A tryptophan on one of its helices is the landmark of this site on a DUF6455 domain-containing protein from Rhodospirillales. The binder is an antibody Fv that surrounds that ring with loops from both chains. All structures and binding effects here are model predictions, not experimental findings.

Target sequence: MYQMFPSGEAPQSPLMREAMKVHGVDGADVPDGLLRLANARCLKCQDADACFAWLTGKSDAGAYRWFCPNAKLFDGLPKTQKH

Starting Fv: VH: QVQLVQSGAEVKKPGSSVKVSCKASGGFSSDDEISWVRQAPGQGLEWMGWITLGNGETNYAQKFQGRVIITADESSNTAYMELNSLKSEDTAVYYCAKIWVDVAETGGYYSTELKMIWGQGTMVTVSS VL: DIVLTQTPLSLPVSLGDQASISCRSSQSLQISKTLNLLHWYLQKPGQSPKLLIYKASNRASGVPDRFSGSGSGTDFTLKISRVEAEDLGVYFCSQFGFKDPMTFGAGTKLELK

Predicted starting complex, target first:
């Protein structure tokens, strides 16, 4: 059953897309260069199954800080929490 | 290199408050996490709480909720821990620890390297 | 809260001995097949703690390769292949990054016989 992530979005990483939603980051507001960097990291992430566990609520909301290569990138982006 | 320098030892009376400072020689980044951990004489380590500098979010251990305030001053590169309503049981060495991760790459795959440094500790003695 | 139980609490050794310290968690610390959020520290006398091993098996920068960590789930081990005088002190395991609050084992004192 679980040998892989949720069904993949062809252009990039479906885990990254879901992670961006949880971070409150709108992809339209991300400079293209940063989005390409984030995609590259997620596509070759050693800890993708930890990301899936985090996205499904199996670890604390802040757990991504310790395994996600994009943690600093996402934390530095504008959040929808302004609203 | 990067060091955390804490304020000096303090002797306090029961019922008073203490505010311990923790200054980073290399400064704080917005993604740094500062934890405060104490160690009573002859005992183990007890986590008190943290602050995440990127968004200012704090999280306190339930035992200290309502008595501890953790703050940071970006302009002075200093974090603070204030503990109110002191009791003799609060006698301990108080440490700050800076925790962060760097991106690591091995064989074309990405992961994280965890980094941590600790301050020298601040002895707080609570006695009548 | 996640309880970490260290054994032994005191470990007398001669220099050059191999040392082995256990840390058992009340809950699994395994977030994925390869990722366990269990960490090891050394506190030398009169000093603050220093990170040795992170994520169960990774040596922190500058830590000699005589230190190794292993284990998964609830059972973790720190090994020192040849104890040196500078290795004496109290070893702690901790968990953080998995669930708050961050917690620590009670410590294992590595001391000369």
């Amino acid at each position: 059953m679980y040998q892989m992530f949720p069904s993949g979005e062809a252009p990039q990483s479906p885990l990254m897309r879901e992670a961006m939603k949880v971070h409150g980051v709108d992809g339209a507001d991300v400079p293209d260069g940063l989005l390409r960097l984030a995609n590259a990291r997620c596509l070759k992430c050693q800890d993708a199954d930890a990301c899936f566990a985090w996205l499904t609520g199996k670890s604390d909301a802040g757990a991504y800080r310790w395994f996600c290569p994009n943690a600093k990138l996402f934390d530095g982006l504008p959040k929808t929490q302004k609203h | 290199q990067v060091q955390l320098v804490q304020s000096g030892a303090e002797v306090k009376k029961p019922g008073s408050s203490v505010k311990v400072s923790c200054k980073a020689s290399g400064g704080f980044s917005s993604d740094d996490e500062i934890s405060w951990v104490r160690q009573a004489p002859g005992q183990g380590l007890e986590w008190m709480g943290w602050i995440t500098l990127g968004n200012g979010e704090t999280n306190y251990a339930q035992k200290f909720q309502g008595r501890v305030i953790i703050t940071a001053d970006e302009s002075s590169n200093t974090a603070y821990m204030e503990l109110n309503s002191l009791k003799s049981e609060d006698t301990a060495v108080y440490y700050c620890a800076k925790i962060w991760v760097d991106v690591a790459e091995t064989g074309g795959y990405y992961s994280t390297e965890l980094k941590m440094i600790w301050g020298q500790g601040t002895m707080v003695t609570v006695s009548s | 809260d996640i309880v970490l139980t260290q054994t032994p609490l005191s470990l007398p050794v001669s220099l050059g001995d191999q040392a082995s310290i256990s840390c058992r968690s009340s809950q699994s610390l395994q977030i994925s097949k390869t990722l366990n959020l269990l960490h090891w520290y050394l506190q030398k006398p009169g000093q603050s703690p220093k990170l040795l091993i992170y994520k169960a098996s990774n040596r922190a920068s500058g830590v000699p390769d005589r230190f190794s960590g292993s284990g998964s789930g609830t059972d973790f081990t720190l090994k020192i292949s040849r104890v040196e005088a500078e290795d004496l002190g109290v070893y702690f395991c901790s968990q953080f990054g998995f669930k708050d609050p961050m917690t620590f084992g009670a410590g294992t004192k590595l001391e000369l016989k």

Antibody residues carry H: or L: for the heavy or light chain and are numbered sequentially along each, without an antibody numbering scheme. Target residues have no prefix. The tryptophan is Trp66, and at the outset CDR-H3 runs from it to Arg41, Lys44 and Gln46, while CDR-L1 meets Asp49 and Phe67. Each step mutates the current lead, initially this Fv, and is compared with it.

## Step 1: An acid in CDR-H3

What does H:p.Leu114Glu do? The modelled interface deteriorates sharply. The leucine only grazes Trp66, but with glutamate the complex cannot be placed reliably. A carboxylate may be costly to bury beside that ring.

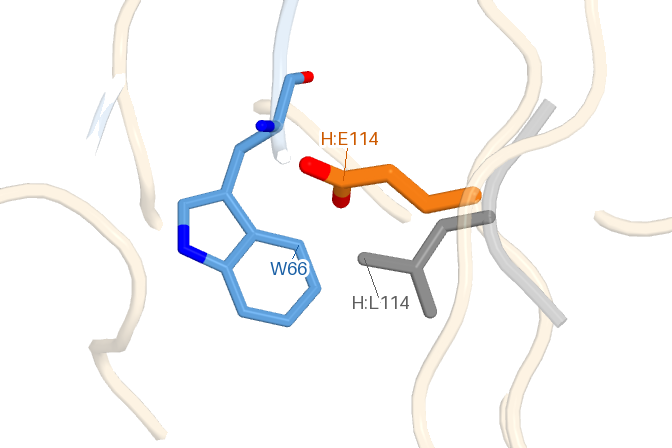
H:p.Leu114Glu beside Trp66, with the old side chain gray, the new one orange and target residues blue. The close-ups each come from a single predicted structure, whose polar contacts are dashed; the text follows the consensus of the predictions, so the two can differ.

## Step 2: Across four loops

How do H:p.Thr52Ala, H:p.Tyr109Gly, L:p.Ile31Leu and L:p.Lys99Ser fare together? Predicted binding is essentially unchanged, so the lead stays.

L:Leu31 adds Ala50 and Ala53 to the isoleucine's contacts with Ser59 and Phe67, and H:Thr106 gains a backbone hydrogen bond to Gln46. Meanwhile, glycine gives up most of the tyrosine's contact with Lys44, H:Ser111 leaves Gln46, and faint contacts with Arg65 and Asp60 disappear. These shifts may cancel.

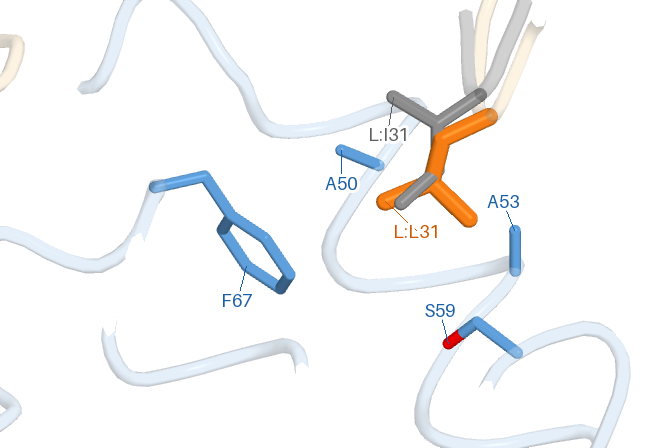
L:p.Ile31Leu with Ala50, Ala53, Ser59 and Phe67.

## Step 3: Both CDR3 loops

What comes of H:p.Val101Leu, H:p.Tyr110Ile, H:p.Ser111Trp and L:p.Asp100Tyr? This variant is predicted to bind more weakly, and its placement is uncertain. The original residues meet Trp66, the Arg41 patch, Gln46 and Asp60, respectively. Tryptophan might crowd the serine's space, but no single mutation can be blamed.

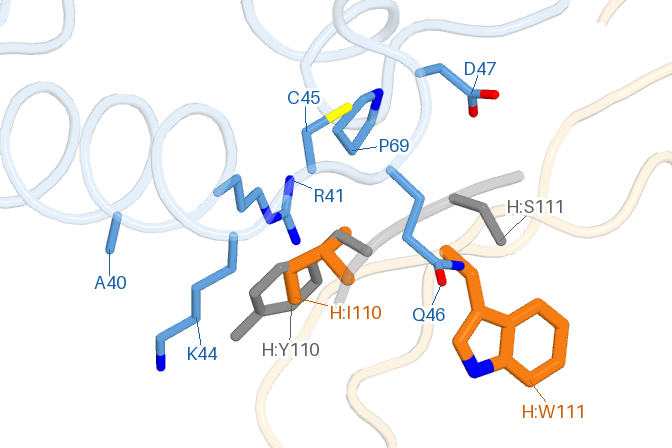
H:p.Tyr110Ile and H:p.Ser111Trp near Arg41, Lys44, Gln46 and Pro69.

## Step 4: Rearranging charges

What about H:p.Gly108Arg, L:p.Leu35Asp, L:p.Lys55Ser and L:p.Lys99Arg? They bring a large predicted loss, with no dependable structure to inspect. L:Leu35 normally rests against Phe67, an unpromising partner for aspartate, and arginine replaces a glycine near the positive Lys44. Either could contribute, while the two lysines made only marginal contacts.

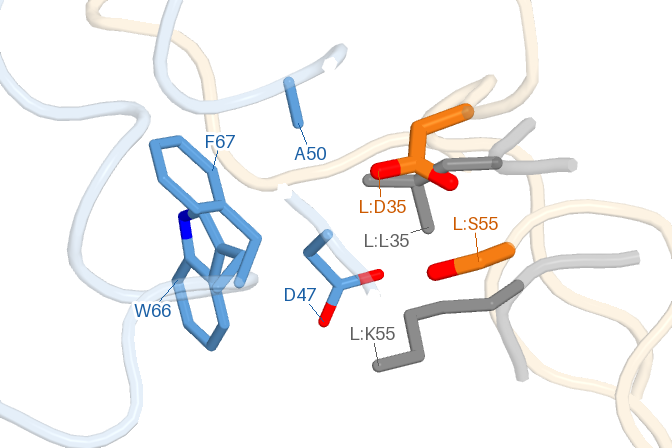
L:p.Leu35Asp and L:p.Lys55Ser near Asp47, Ala50, Trp66 and Phe67.

## Step 5: Along CDR-H3

How does the loop respond to H:p.Val101Ser, H:p.Asp102Thr, H:p.Gly108Pro and H:p.Tyr110Ser? The modelled interface deteriorates badly, and the binding mode becomes unclear.

The set removes the side chains that cover Trp66, form a salt bridge with Lys72, and lie across Arg41, Lys44 and Pro69. Proline also restricts a backbone that glycine left flexible. These effects cannot be separated.

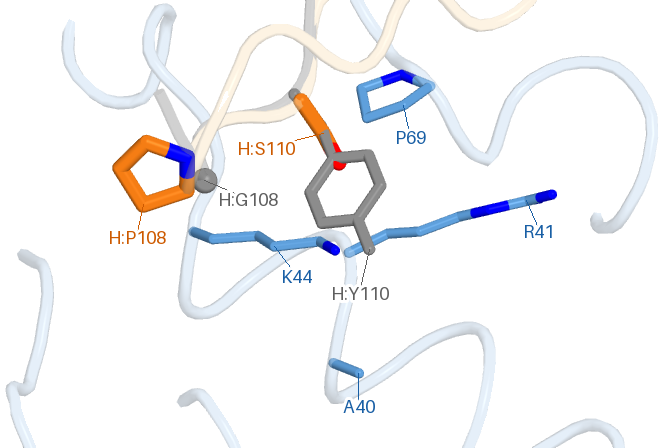
H:p.Tyr110Ser and H:p.Gly108Pro with Ala40, Arg41, Lys44 and Pro69.

## Step 6: A ring in CDR-H2

What happens with H:p.Asn55Phe? The Fv is predicted to bind more weakly. The asparagine has no lasting contact with the target, and the mutant has no trustworthy docked position, so contacts leave this result unexplained.

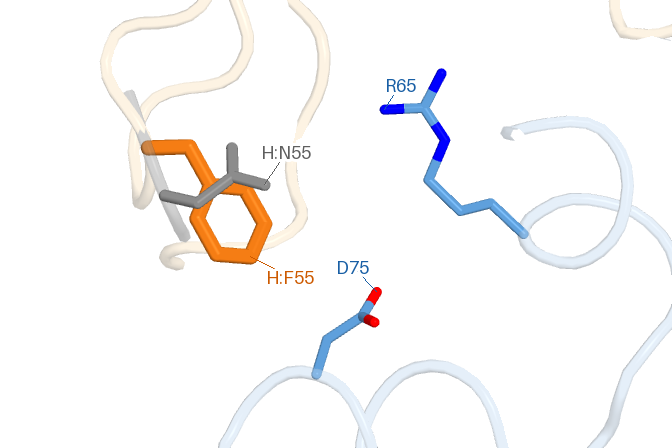
H:p.Asn55Phe with Arg65 and Asp75.

## Step 7: From ring to amide

How does H:p.Tyr109Asn compare? It is a predicted loss. Tyrosine lies against Lys44, whereas asparagine touches Gln46 instead. A ring can cover lysine's long hydrocarbon stem, but that is at best a partial explanation, since glycine here was tolerated among the mutations of step 2.

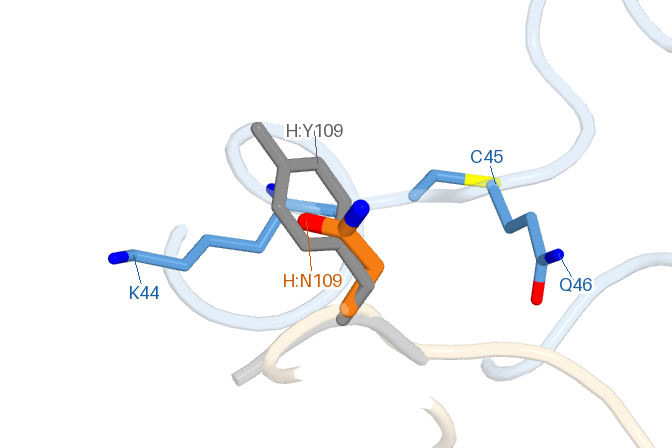
H:p.Tyr109Asn beside Lys44, Cys45 and Gln46.

## Step 8: A methyl in CDR-L1

What is the effect of L:p.Ser32Thr? Predicted binding is far weaker. Serine hydrogen-bonds to Asp49 and nestles against it and Ala50. Threonine keeps a hydroxyl, yet yields no reliable arrangement, suggesting that its extra methyl crowds the spot or alters the loop's shape.

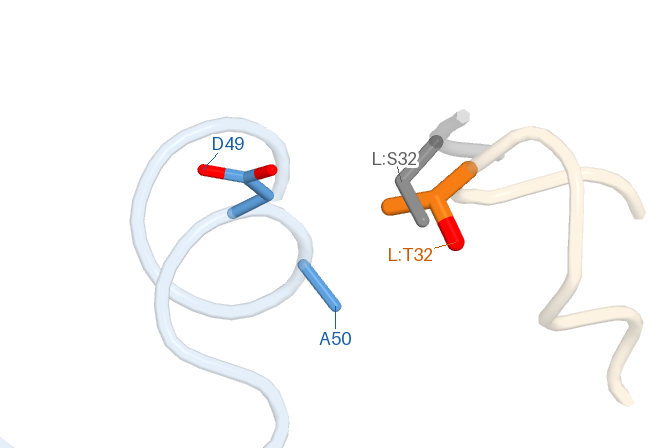
L:p.Ser32Thr beside Asp49 and Ala50.

## Step 9: From acid to amide

Where does L:p.Asp100Asn take the design? The modelled interface improves, and this becomes the current lead.

The aspartate makes a backbone hydrogen bond to Asp60, but also holds its negative charge near that acid. Asparagine is neutral and makes no persistent target contact. Relief from repulsion plausibly outweighs the lost bond.

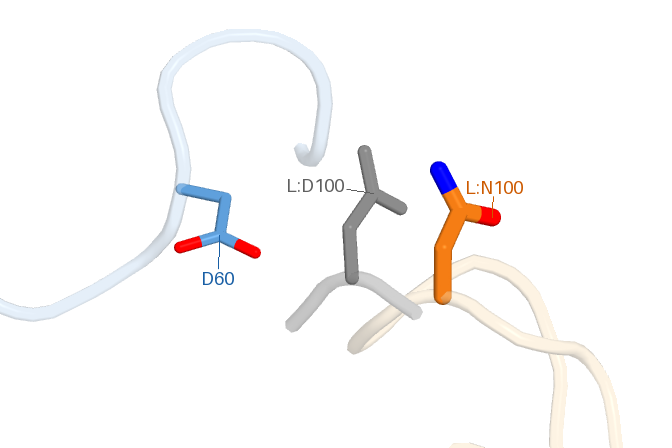
L:p.Asp100Asn with Asp60.

## Step 10: Related side chains

How do H:p.Val103Ile, H:p.Tyr109Phe, L:p.Lys55Asn and L:p.Phe98Tyr combine? The predicted loss is severe, and the complex is too uncertain to read. In the lead, H:Val103 touches Arg41 and Pro69, H:Tyr109 touches Lys44 and Gln46, and the light-chain pair only skims the target. The changes are chemically modest, and the cause remains open.

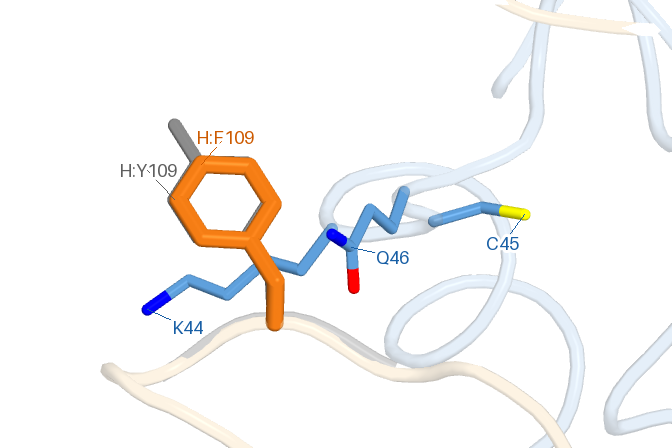
H:p.Tyr109Phe beside Lys44, Cys45 and Gln46.

## Step 11: A branch in CDR-H3

What follows from H:p.Ser111Val? The modelled interface deteriorates. Both residues sit against Gln46, so the contacts offer no explanation. A small polar side chain may suit these surroundings better than a branched, greasy one.

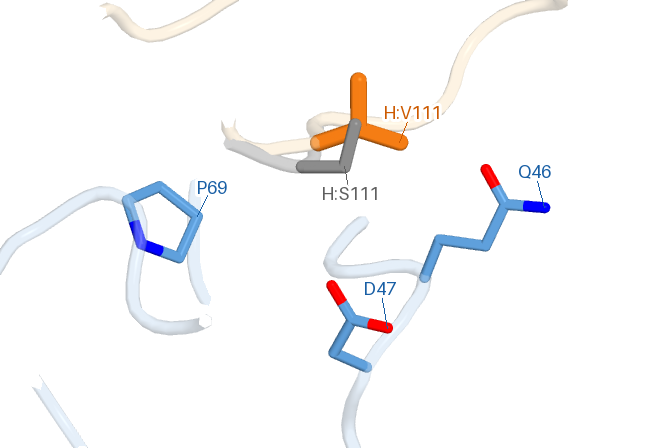
H:p.Ser111Val near Gln46, Asp47 and Pro69.

## Step 12: From ring to cation

What does H:p.Tyr110Arg change? The mutant is predicted to bind more weakly, in a shifted position.

Tyrosine spans Arg41, Lys44 and Pro69 while its backbone pairs with those of Lys44 and Gln46. Arginine instead meets Phe67, Cys68 and Pro69, hydrogen-bonding to the Cys68 backbone. Light-chain residues gain contact with Trp66 as H:Glu33 and H:Ile99 lose it, and H:Asp31 leaves Lys72. The basic patch may repel another positive charge.

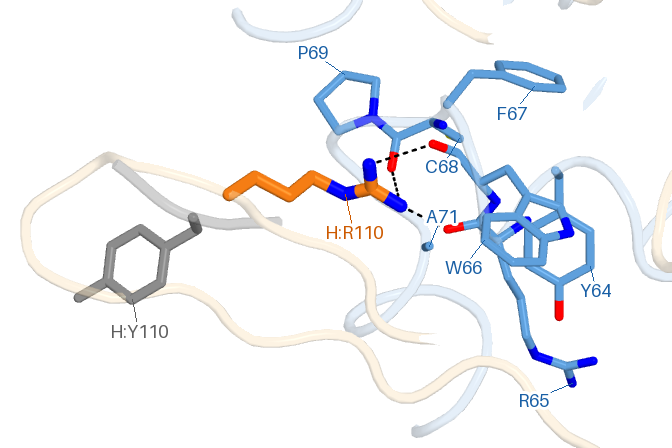
H:p.Tyr110Arg near Trp66, Phe67, Cys68 and Pro69, with the old binder overlaid on the new pose.

## Step 13: Both CDR3 loops again

How do H:p.Ile99Ala, H:p.Leu114Arg, L:p.Lys99Ser and L:p.Asn100Ser turn out? Together they give a predicted loss.

Alanine surrenders the isoleucine's contact with Trp66, arginine retains the leucine's, and both serines merely brush Asp60. L:Leu37 reaches Trp66, but H:Glu33 leaves it and L:Ile31 leaves Ala50. Thinner hydrophobic cover on the tryptophan is one possible cause.

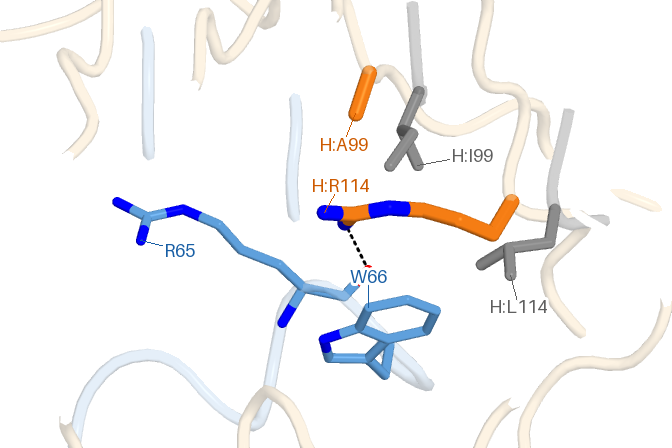
H:p.Leu114Arg and H:p.Ile99Ala with Arg65 and Trp66.

## Step 14: An acid in CDR-L3

What does L:p.Phe98Glu bring? This Fv is predicted to bind more tightly and takes over as the current lead.

Phenylalanine scarcely reaches Asp60, while glutamate contacts Gly62 and hydrogen-bonds to its backbone. An underused ring has apparently given way to a useful polar group. As in step 13, L:Leu37 gains Trp66, H:Glu33 loses it and L:Ile31 loses Ala50, so that rearrangement alone is unlikely to explain the gain.

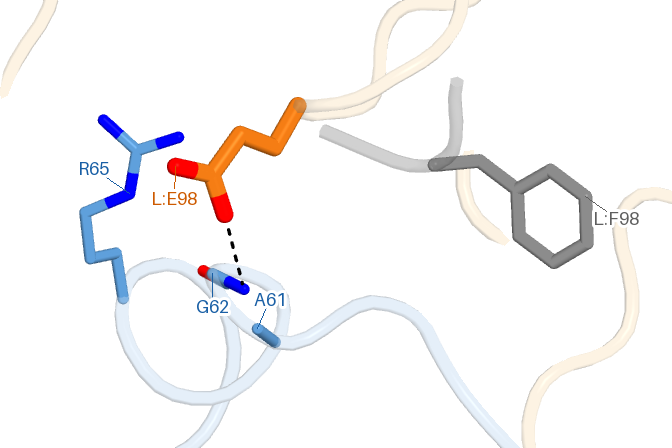
L:p.Phe98Glu near Ala61, Gly62 and Arg65, with the old binder overlaid on the new pose.

## Step 15: From threonine to serine

And L:p.Thr34Ser? The modelled interface holds roughly level, and the mutation is not kept. Threonine grazes Asp47 and Asp49, whereas serine bonds to Asp49 through both backbone and side chain. H:Thr112 loses Pro69, however, and the new hydrogen bonds bring no net benefit.

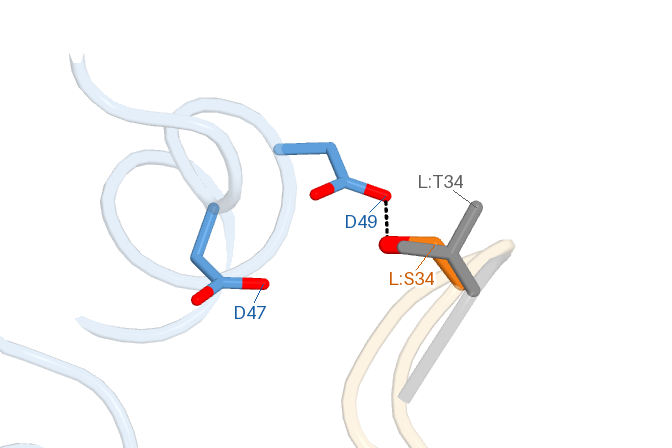
L:p.Thr34Ser with Asp47 and Asp49.

## Step 16: Changing sizes

What results from H:p.Trp100Phe, H:p.Tyr110Leu, L:p.Leu35Phe and L:p.Glu98Asp? Predicted binding weakens greatly.

H:Leu110 preserves the backbone pairing but loses Ala40 and Pro69, and neighbouring residues lose contacts with Arg41, Lys44 and Pro69. The shorter L:Asp98 drops the Gly62 bond, and H:Phe100 gives up a faint touch on Lys72. L:Phe35 adds Ala50 and Trp66. A loosened CDR-H3 may matter, though nothing isolates it.

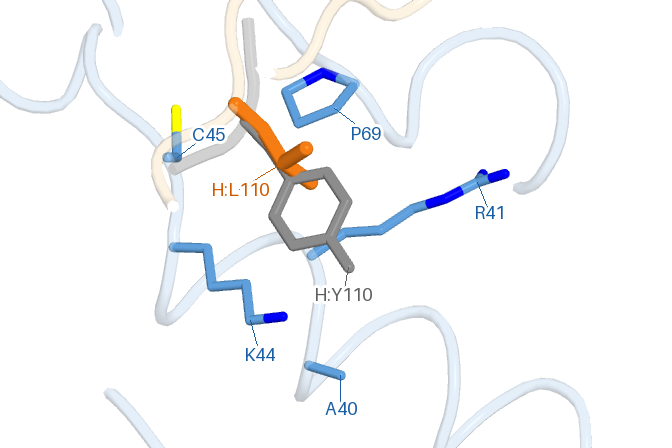
H:p.Tyr110Leu with Ala40, Arg41, Lys44 and Pro69.

## Step 17: A ring in CDR-L1

How does L:p.Leu35Trp fare alone? The modelled interface deteriorates. Tryptophan extends the leucine's Phe67 contact to Ala50 and Trp66, and H:Glu33 regains Trp66 while L:Leu37 loses it. The ring may displace a neighbour that fitted better, so broader contact need not help.

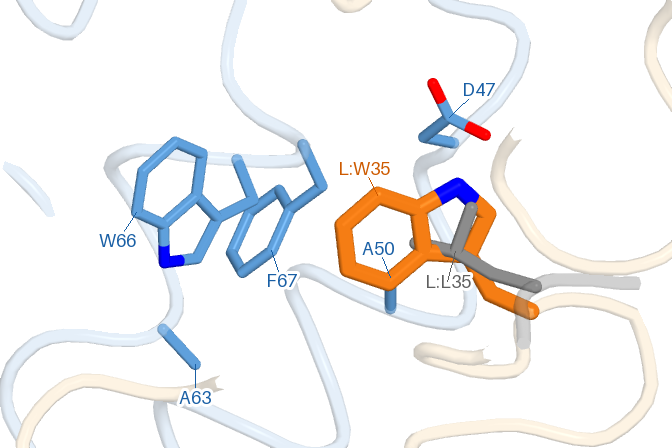
L:p.Leu35Trp near Ala50, Trp66 and Phe67.

## Step 18: Heavy and light together

What do H:p.Glu33Tyr, H:p.Thr58Pro, H:p.Val101Thr and L:p.Pro101Leu do? They produce a predicted gain, and all four are carried forward.

H:Tyr33 trades the glutamate's salt bridge with Arg65 for packing against both Arg65 and Trp66. H:Thr101, shaped much like valine, keeps the Trp66 contact and the backbone bond to Lys72. The other two positions make no steady target contact before or after.

L:Lys55 gains a hydrogen bond to the Trp66 backbone, L:Glu98 lets go of Gly62, and H:Asp31 settles against the like-charged Asp75. The tyrosine is an appealing explanation, but credit belongs to the set.

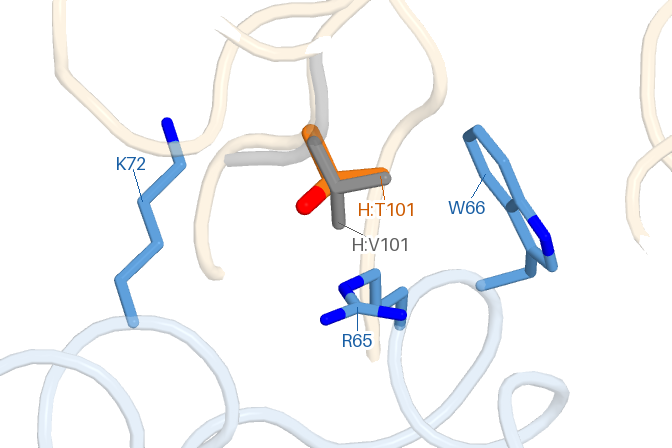
H:p.Val101Thr with Arg65, Trp66 and Lys72.

## What the target favors

The best design overall combines the mutations of steps 9, 14 and 18. It is predicted to bind far more tightly than the starting Fv, and its interface is modelled with confidence.

Final Fv: VH: QVQLVQSGAEVKKPGSSVKVSCKASGGFSSDDYISWVRQAPGQGLEWMGWITLGNGEPNYAQKFQGRVIITADESSNTAYMELNSLKSEDTAVYYCAKIWTDVAETGGYYSTELKMIWGQGTMVTVSS VL: DIVLTQTPLSLPVSLGDQASISCRSSQSLQISKTLNLLHWYLQKPGQSPKLLIYKASNRASGVPDRFSGSGSGTDFTLKISRVEAEDLGVYFCSQFGEKNLMTFGAGTKLELK

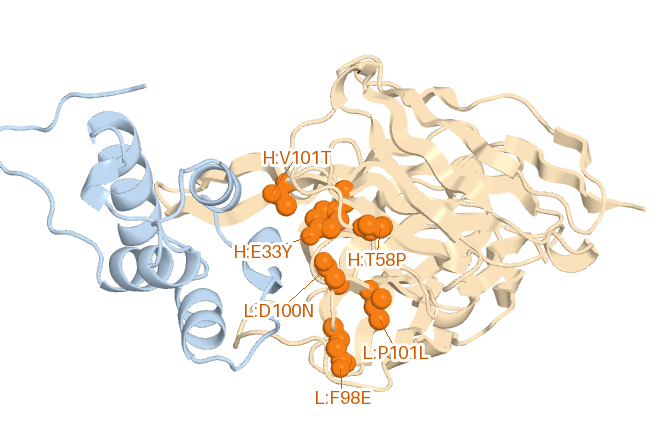
The whole final complex, with the target pale blue, the binder pale orange and side chains that differ from the start as orange spheres.

The predictions favor a largely hydrophobic and aromatic enclosure for Trp66, supplied by H:Tyr33, H:Trp50, H:Ile99, H:Thr101, H:Leu114, L:Leu37 and L:Phe96. Beside it, Phe67 suits the medium aliphatic side chains of L:Ile31 and L:Leu35.

On the Arg41, Lys44 and Pro69 patch, they favor tyrosine at H:110, with its backbone paired to the target and H:Val103 and H:Tyr109 alongside. Small serines are preferred at H:111, by Gln46, and L:32, by Asp49. In CDR-L3, neutral asparagine at L:100 and glutamate at L:98 each help, although the glutamate's bond does not persist.

The models argue against an acid at H:114 or L:100, arginine at H:110, branching at the two serines and tryptophan at L:35. They favor matching size and charge to each spot over simply adding contacts.